# Designing a nanobody against the methyltransferase RsmD

The surface covered by this binder was formed mostly by helices and neighboring loops, with a patch of leucine and valine side chains bordered by charged residues. It belonged to the 16S rRNA (guanine(966)-N(2))-methyltransferase RsmD from Burkholderiaceae, and the binder was a 120-residue nanobody. All structures and binding effects described here were computed, and none was measured.

Target sequence: MSGHPNRIRIIGGVWRSRQISVLSQEGLRPSSDRVRETLFNWLGQDLSGLKVLDAFAGSGALGFESASRDAKEVVLIEKDKKIVAQLQSQYQLLLSSPIQGNLKVMQGDGIIHMGQANTAAYHLIFLDPPFNQPALLKQAVVEAARICDDHSGGGIYIECPTTQDLLELELLMPNWACSRQMQTTQTKAALFRRTSG

Starting nanobody: EVQLVESGGGLVQPGGSLRLSCAASGFTVSRAIMAWFRQAPGKEREFVAESEPSGSTFYGASVVGRFTMSRDDSKNTVYLQMNSLRAEDTAVYYCAALRRSSDGNGRLYWGQGTLVTVSS

Numbering runs sequentially along each chain and follows no antibody scheme. Each design was built on the best one so far, called the reference, and compared with it.

In the starting model, the binder's framework residues Phe37 and Phe47 covered the target's Val142, Leu171, Leu172 and Pro174. Binder Glu44 formed a salt bridge with target Arg194, and binder Arg45 made a backbone hydrogen bond to target Asn175. The three CDR loops supplied further contacts.

## Design 1: Leu98→Trp

The binder's Leu98, in CDR3, rested against the target's Leu167 and Glu168. Leu98→Trp, when placed in the reference, shifted predicted binding sharply for the worse. No reliable bound arrangement emerged, so the new contacts were unknown. The large, rigid indole may have needed more room than this site offered.

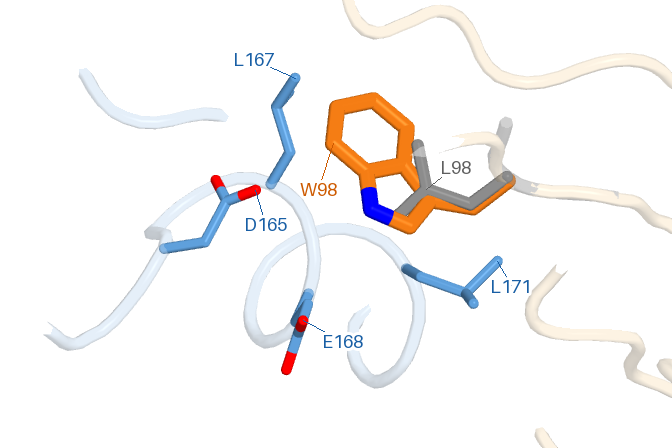
Leu98→Trp laid onto the earlier design's pose near target Asp165, Leu167, Glu168 and Leu171, with the old side chain gray, the new one orange and target residues blue. Throughout, dashed lines are the polar contacts of just the one model drawn; the description keeps to bonds found in a majority of the models.

## Design 2: Ser54→Asp

Ser54, in the binder's CDR2, had no consistent contact with the target. Our calculations indicated that Ser54→Asp was roughly neutral toward complex formation. The aspartate found no partner either, so its charge probably lay too far away to matter. The reference kept serine.

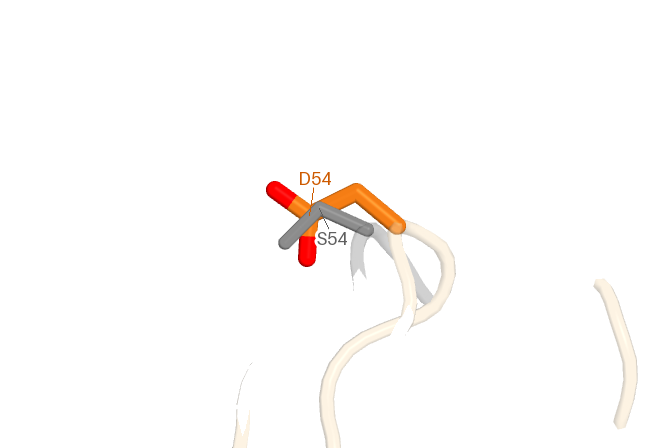
Ser54→Asp, with no target residue near enough to be drawn.

## Design 3: Glu50→Asp, Phe58→Lys and Gly104→Leu

In CDR2, binder Glu50 formed a salt bridge with target Lys138, while binder Phe58 lay across target Lys138, Gln139, Val142 and Leu172. Gly104, in CDR3, had no lasting contact. For these substitutions together, the model expected binding to fall steeply, and it could not place the nanobody with confidence. A lysine beside the target's own Lys138 could have introduced repulsion while sacrificing nonpolar cover, but the three effects could not be separated.

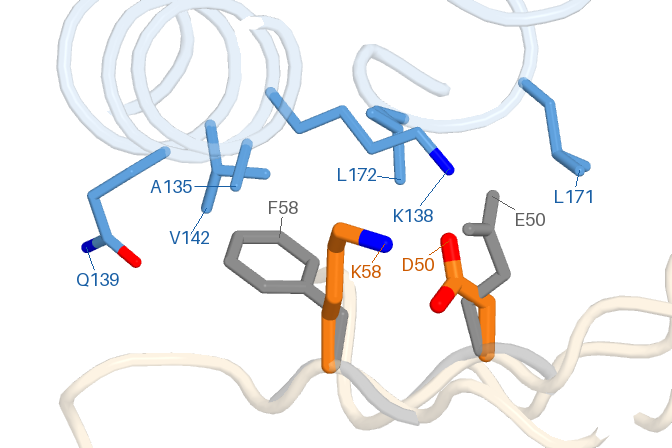
Phe58→Lys and Glu50→Asp laid onto the earlier design's pose, near target Lys138, Gln139, Val142 and Leu172.

## Design 4: Asn105→Ile

The binder's Asn105, in CDR3, made no steady contact with the target. The Asn105→Ile change increased the nanobody's predicted affinity, and this design became the reference. Isoleucine also stayed clear of the target, so contacts did not explain the gain. Its branched side chain may have restricted the shapes available to the loop.

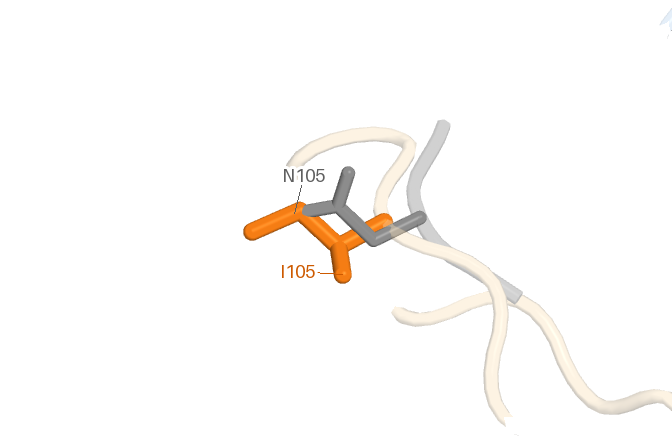
Asn105→Ile, with no target residue within drawing range.

## Design 5: Glu50→Asp, Phe58→Leu and Leu108→Ile

In the new reference, binder Glu50 paired with target Lys138, binder Phe58 touched target Lys138 and Gln139, and binder Leu108, in CDR3, lay on target Leu171. With all three substitutions in place, the target was predicted to be engaged better than by the reference, and all three were carried forward.

Asp50 kept the salt bridge, Leu58 retained only the Lys138 contact, and Ile108 reached target Leu167 as well as Leu171. Covering both leucines could have buried more nonpolar surface, although this comparison alone could not assign the credit.

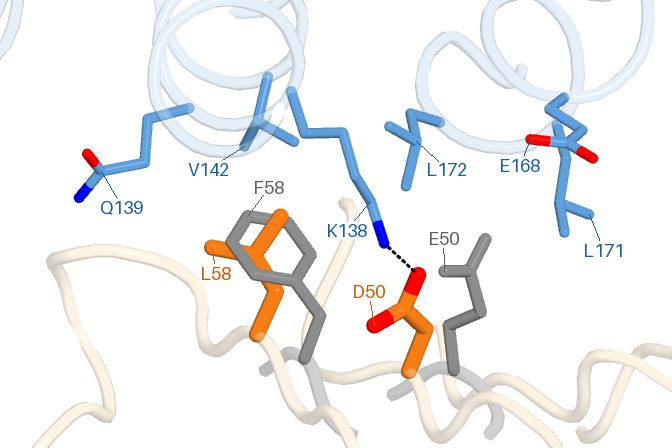
Phe58→Leu and Glu50→Asp beside target Lys138, Gln139, Val142 and Leu172.

## Design 6: Ile33→Val, Arg100→Gly and Ile108→Ala

The binder's Ile33, in CDR1, touched target Glu168 and Leu171. In CDR3, Arg100 formed a salt bridge with target Asp165, and Ile108 covered target Leu167 and Leu171. Introduced together, the substitutions moved computed binding strongly in the unfavorable direction and left no trustworthy pose. Every side chain had been shortened, so the combined loss of packing and a charge pair was a plausible cause.

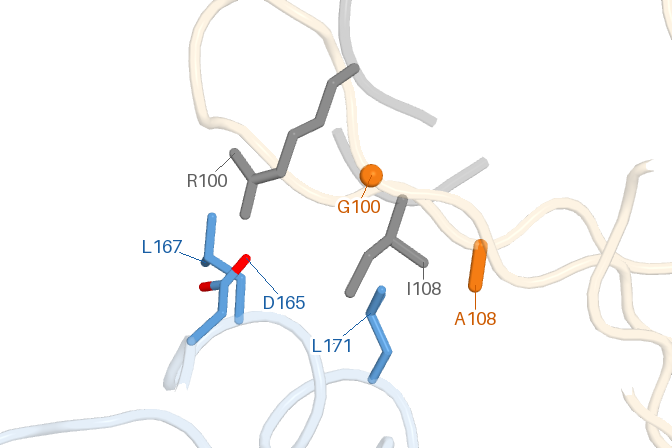
Ile108→Ala and Arg100→Gly near target Asp165, Leu167 and Leu171.

## Design 7: Asp50→Trp, Leu58→Val and Leu98→Phe

Binder Asp50 and Leu58 both met target Lys138, through a salt bridge and packing respectively, while binder Leu98 touched target Leu167 and Glu168. The calculations indicated that this combination disfavored complex formation, and it was set aside.

Trp50 spread over target Lys138, Glu168, Leu171 and Leu172, Val58 touched Gln139 instead of Lys138, and Phe98 kept leucine's partners. The broader packing may not have repaid the lost salt bridge, though either of the other substitutions could also have contributed.

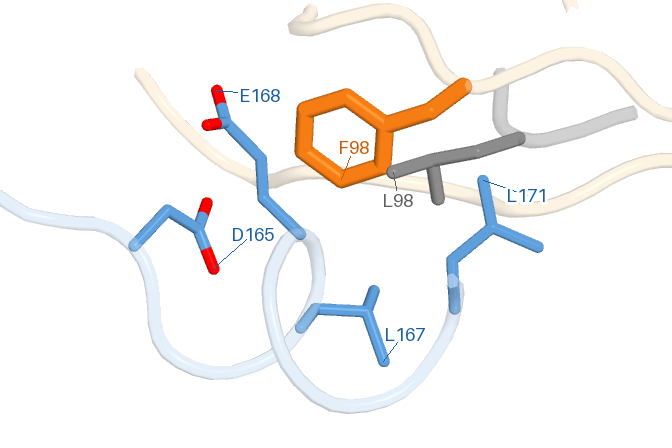
Leu98→Phe near target Asp165, Leu167, Glu168 and Leu171.

## Design 8: Ile108→Leu

Binder Ile108 spanned the target's Leu167 and Leu171. For Ile108→Leu, the model expected a large fall in binding. The leucine held Leu171 but lost Leu167. Because the two amino acids are isomers, the difference probably lay in shape, with isoleucine branching closer to the backbone. This isolated reversal suggested that Ile108 had contributed to the gain in design 5.

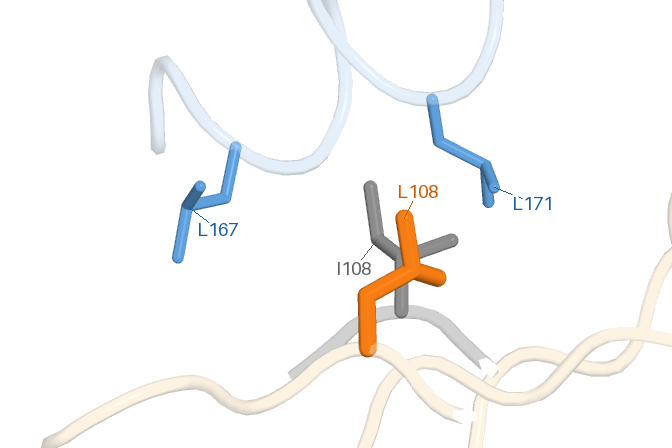
Ile108→Leu beside target Leu167 and Leu171.

## Design 9: Ile108→Tyr

The reference still had Ile108 against target Leu167 and Leu171. Within the binder, Ile108→Tyr greatly decreased predicted affinity, and no dependable pose was found. A long, flat ring ending in a hydroxyl presumably fitted these leucines less well than a compact aliphatic group.

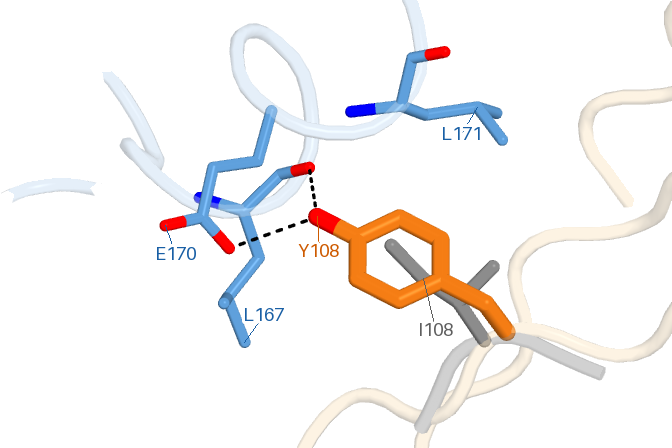
Ile108→Tyr near target Leu167, Glu170 and Leu171.

## Design 10: Ile33→Thr

Binder Ile33 leaned on the target's Glu168 and Leu171. With Ile33→Thr in place, the modelled target was engaged about as well as by the reference, which was retained. The smaller, more polar threonine only grazed Leu171, suggesting that packing here contributed little. By extension, Ile33→Val was probably not the main problem in design 6.

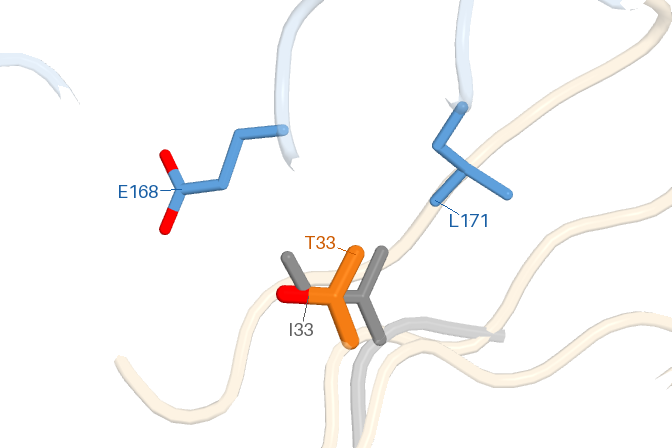
Ile33→Thr beside target Glu168 and Leu171.

## Design 11: Leu98→Ile

Binder Leu98 sat against target Leu167 and Glu168. Placed in the reference, Leu98→Ile shifted predicted binding unfavorably. Isoleucine kept both partners and added target Leu171, so the contacts did not account for the decline. Together with the aromatic variants, this suggested a site suited to leucine's particular shape.

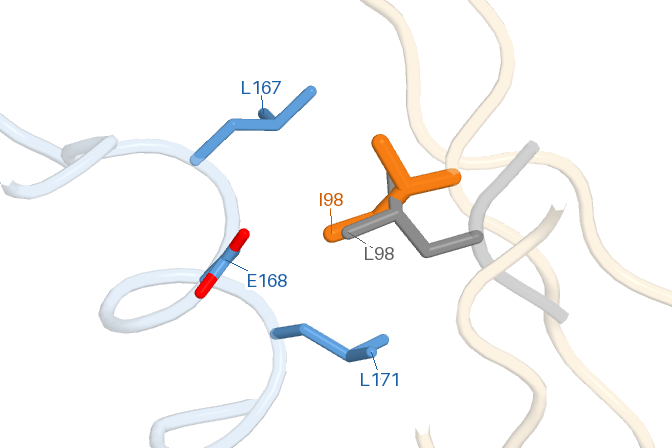
Leu98→Ile near target Leu167, Glu168 and Leu171.

## Design 12: Gly106→Ile

Gly106, in the binder's CDR3, just brushed target Leu167. Our calculations indicated that Gly106→Ile strongly disfavored complex formation, with no convincing placement of the nanobody. Glycine takes little space and permits backbone angles that isoleucine resists, so crowding or a distorted loop could have been responsible.

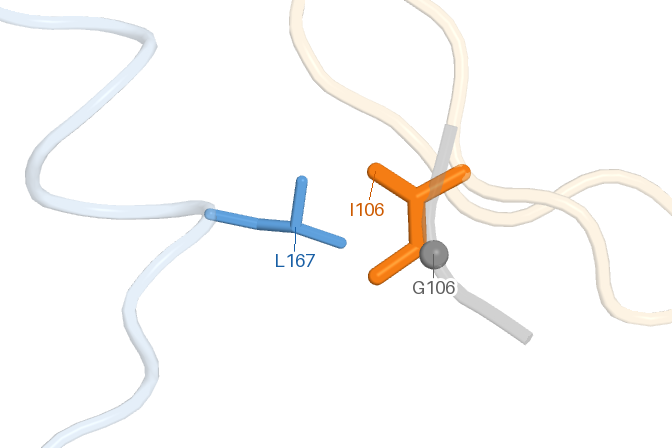
Gly106→Ile beside target Leu167.

## Design 13: Asp50→Glu, Leu98→Ala and Ile108→Leu

Binder Asp50 paired with target Lys138, Leu98 touched target Leu167 and Glu168, and Ile108 covered target Leu167 and Leu171. For this combination, the model expected binding to fall, and the reference stood.

Glu50 kept the salt bridge and added packing on target Leu172. Ala98 made only faint contact with Leu167 and Leu171, while Leu108 now reached both. Lost packing at position 98 may have hurt, yet the decline was smaller than with Ile108→Leu alone, suggesting that at least one accompanying substitution softened it.

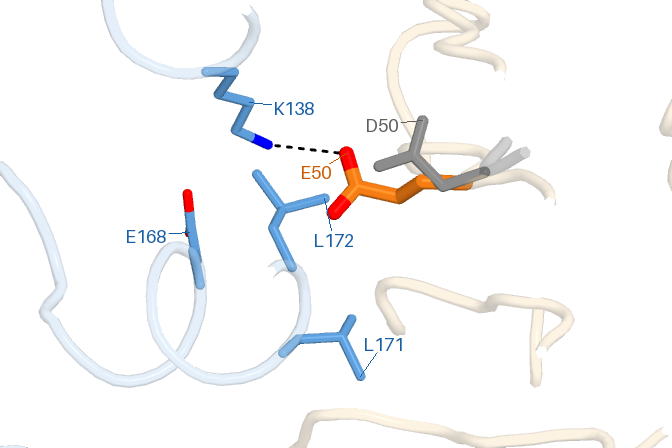
Asp50→Glu near target Lys138, Glu168, Leu171 and Leu172.

## Design 14: Arg100→Val

Binder Arg100 formed a salt bridge with the target's loop residue Asp165. The Arg100→Val change markedly decreased computed affinity. Valine made no stable contact, and a new contact between binder Leu58 and target Gln139 did not compensate. As with glycine in design 6, a short, neutral residue apparently could not replace arginine's reach and charge.

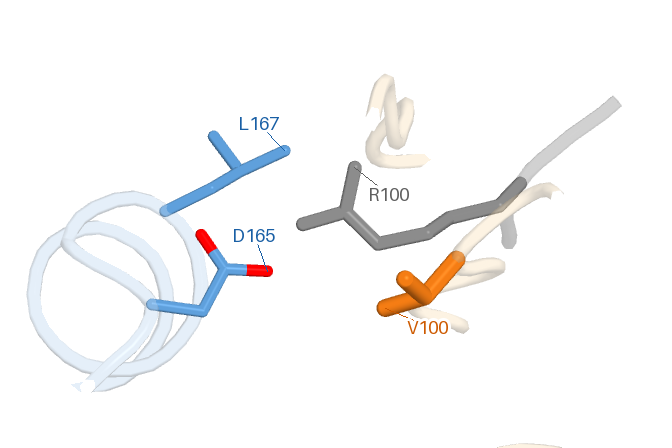
Arg100→Val near target Asp165 and Leu167.

## Design 15: Asp50→Glu

Binder Asp50 contacted the target through its salt bridge with Lys138. With Asp50→Glu alone in place, the target was predicted to be engaged better than by the reference, and the substitution was kept.

Glutamate preserved the bridge and packed against target Leu172, while binder Leu58 gained contact with target Gln139. The extra methylene probably let one side chain serve both a charged and a nonpolar neighbor. This also suggested that design 5 had improved despite its aspartate.

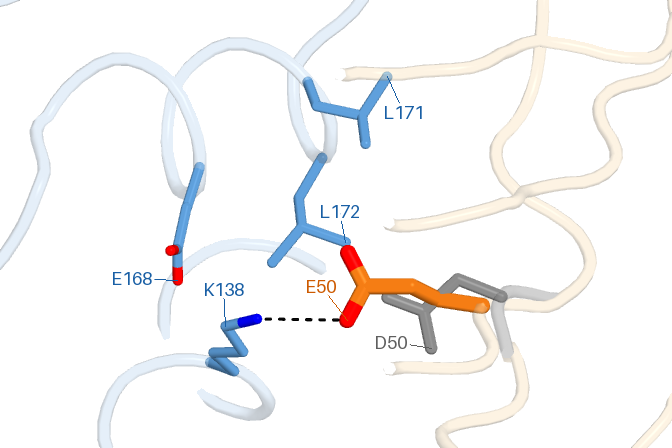
Asp50→Glu beside target Lys138, Glu168, Leu171 and Leu172.

## The final design

Design 15 was the best overall, with a confidently modelled interface and far better predicted binding than the start. It carried Phe58→Leu, Asn105→Ile and Leu108→Ile, with position 50 restored to glutamate.

Final nanobody: EVQLVESGGGLVQPGGSLRLSCAASGFTVSRAIMAWFRQAPGKEREFVAESEPSGSTLYGASVVGRFTMSRDDSKNTVYLQMNSLRAEDTAVYYCAALRRSSDGIGRIYWGQGTLVTVSS

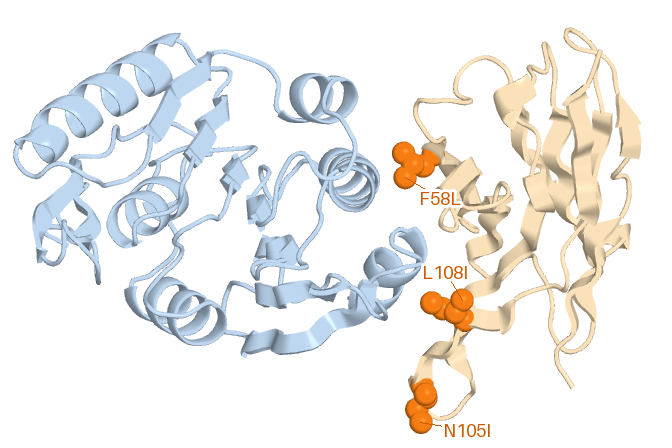
The whole final complex, with the target pale blue, the binder pale orange and side chains that differ from the start shown as orange spheres.

## What the predictions favored for this target

The predictions favored precisely shaped aliphatic cover around the target's Leu167 and Leu171, supplied by leucine at binder position 98 and isoleucine at 108. Around that patch they favored long, complementary charges: binder Arg100 for target Asp165, and binder Glu50 for target Lys138. Binder Leu58 suited the neighboring surface, although it was never tested alone, and Ile105 helped without a direct contact. Binder Phe37, Glu44, Arg45, Phe47 and Glu52 also held contacts in the final model but were never varied, while positions 33 and 54 tolerated the single substitutions tried.

The computed results argued against aromatic rings at binder positions 98 and 108, exchanging leucine and isoleucine at either site in the final design, placing a bulky residue at 106, and removing the charge at 100. Combinations that put tryptophan at 50 or lysine at 58 were also predicted to bind less well.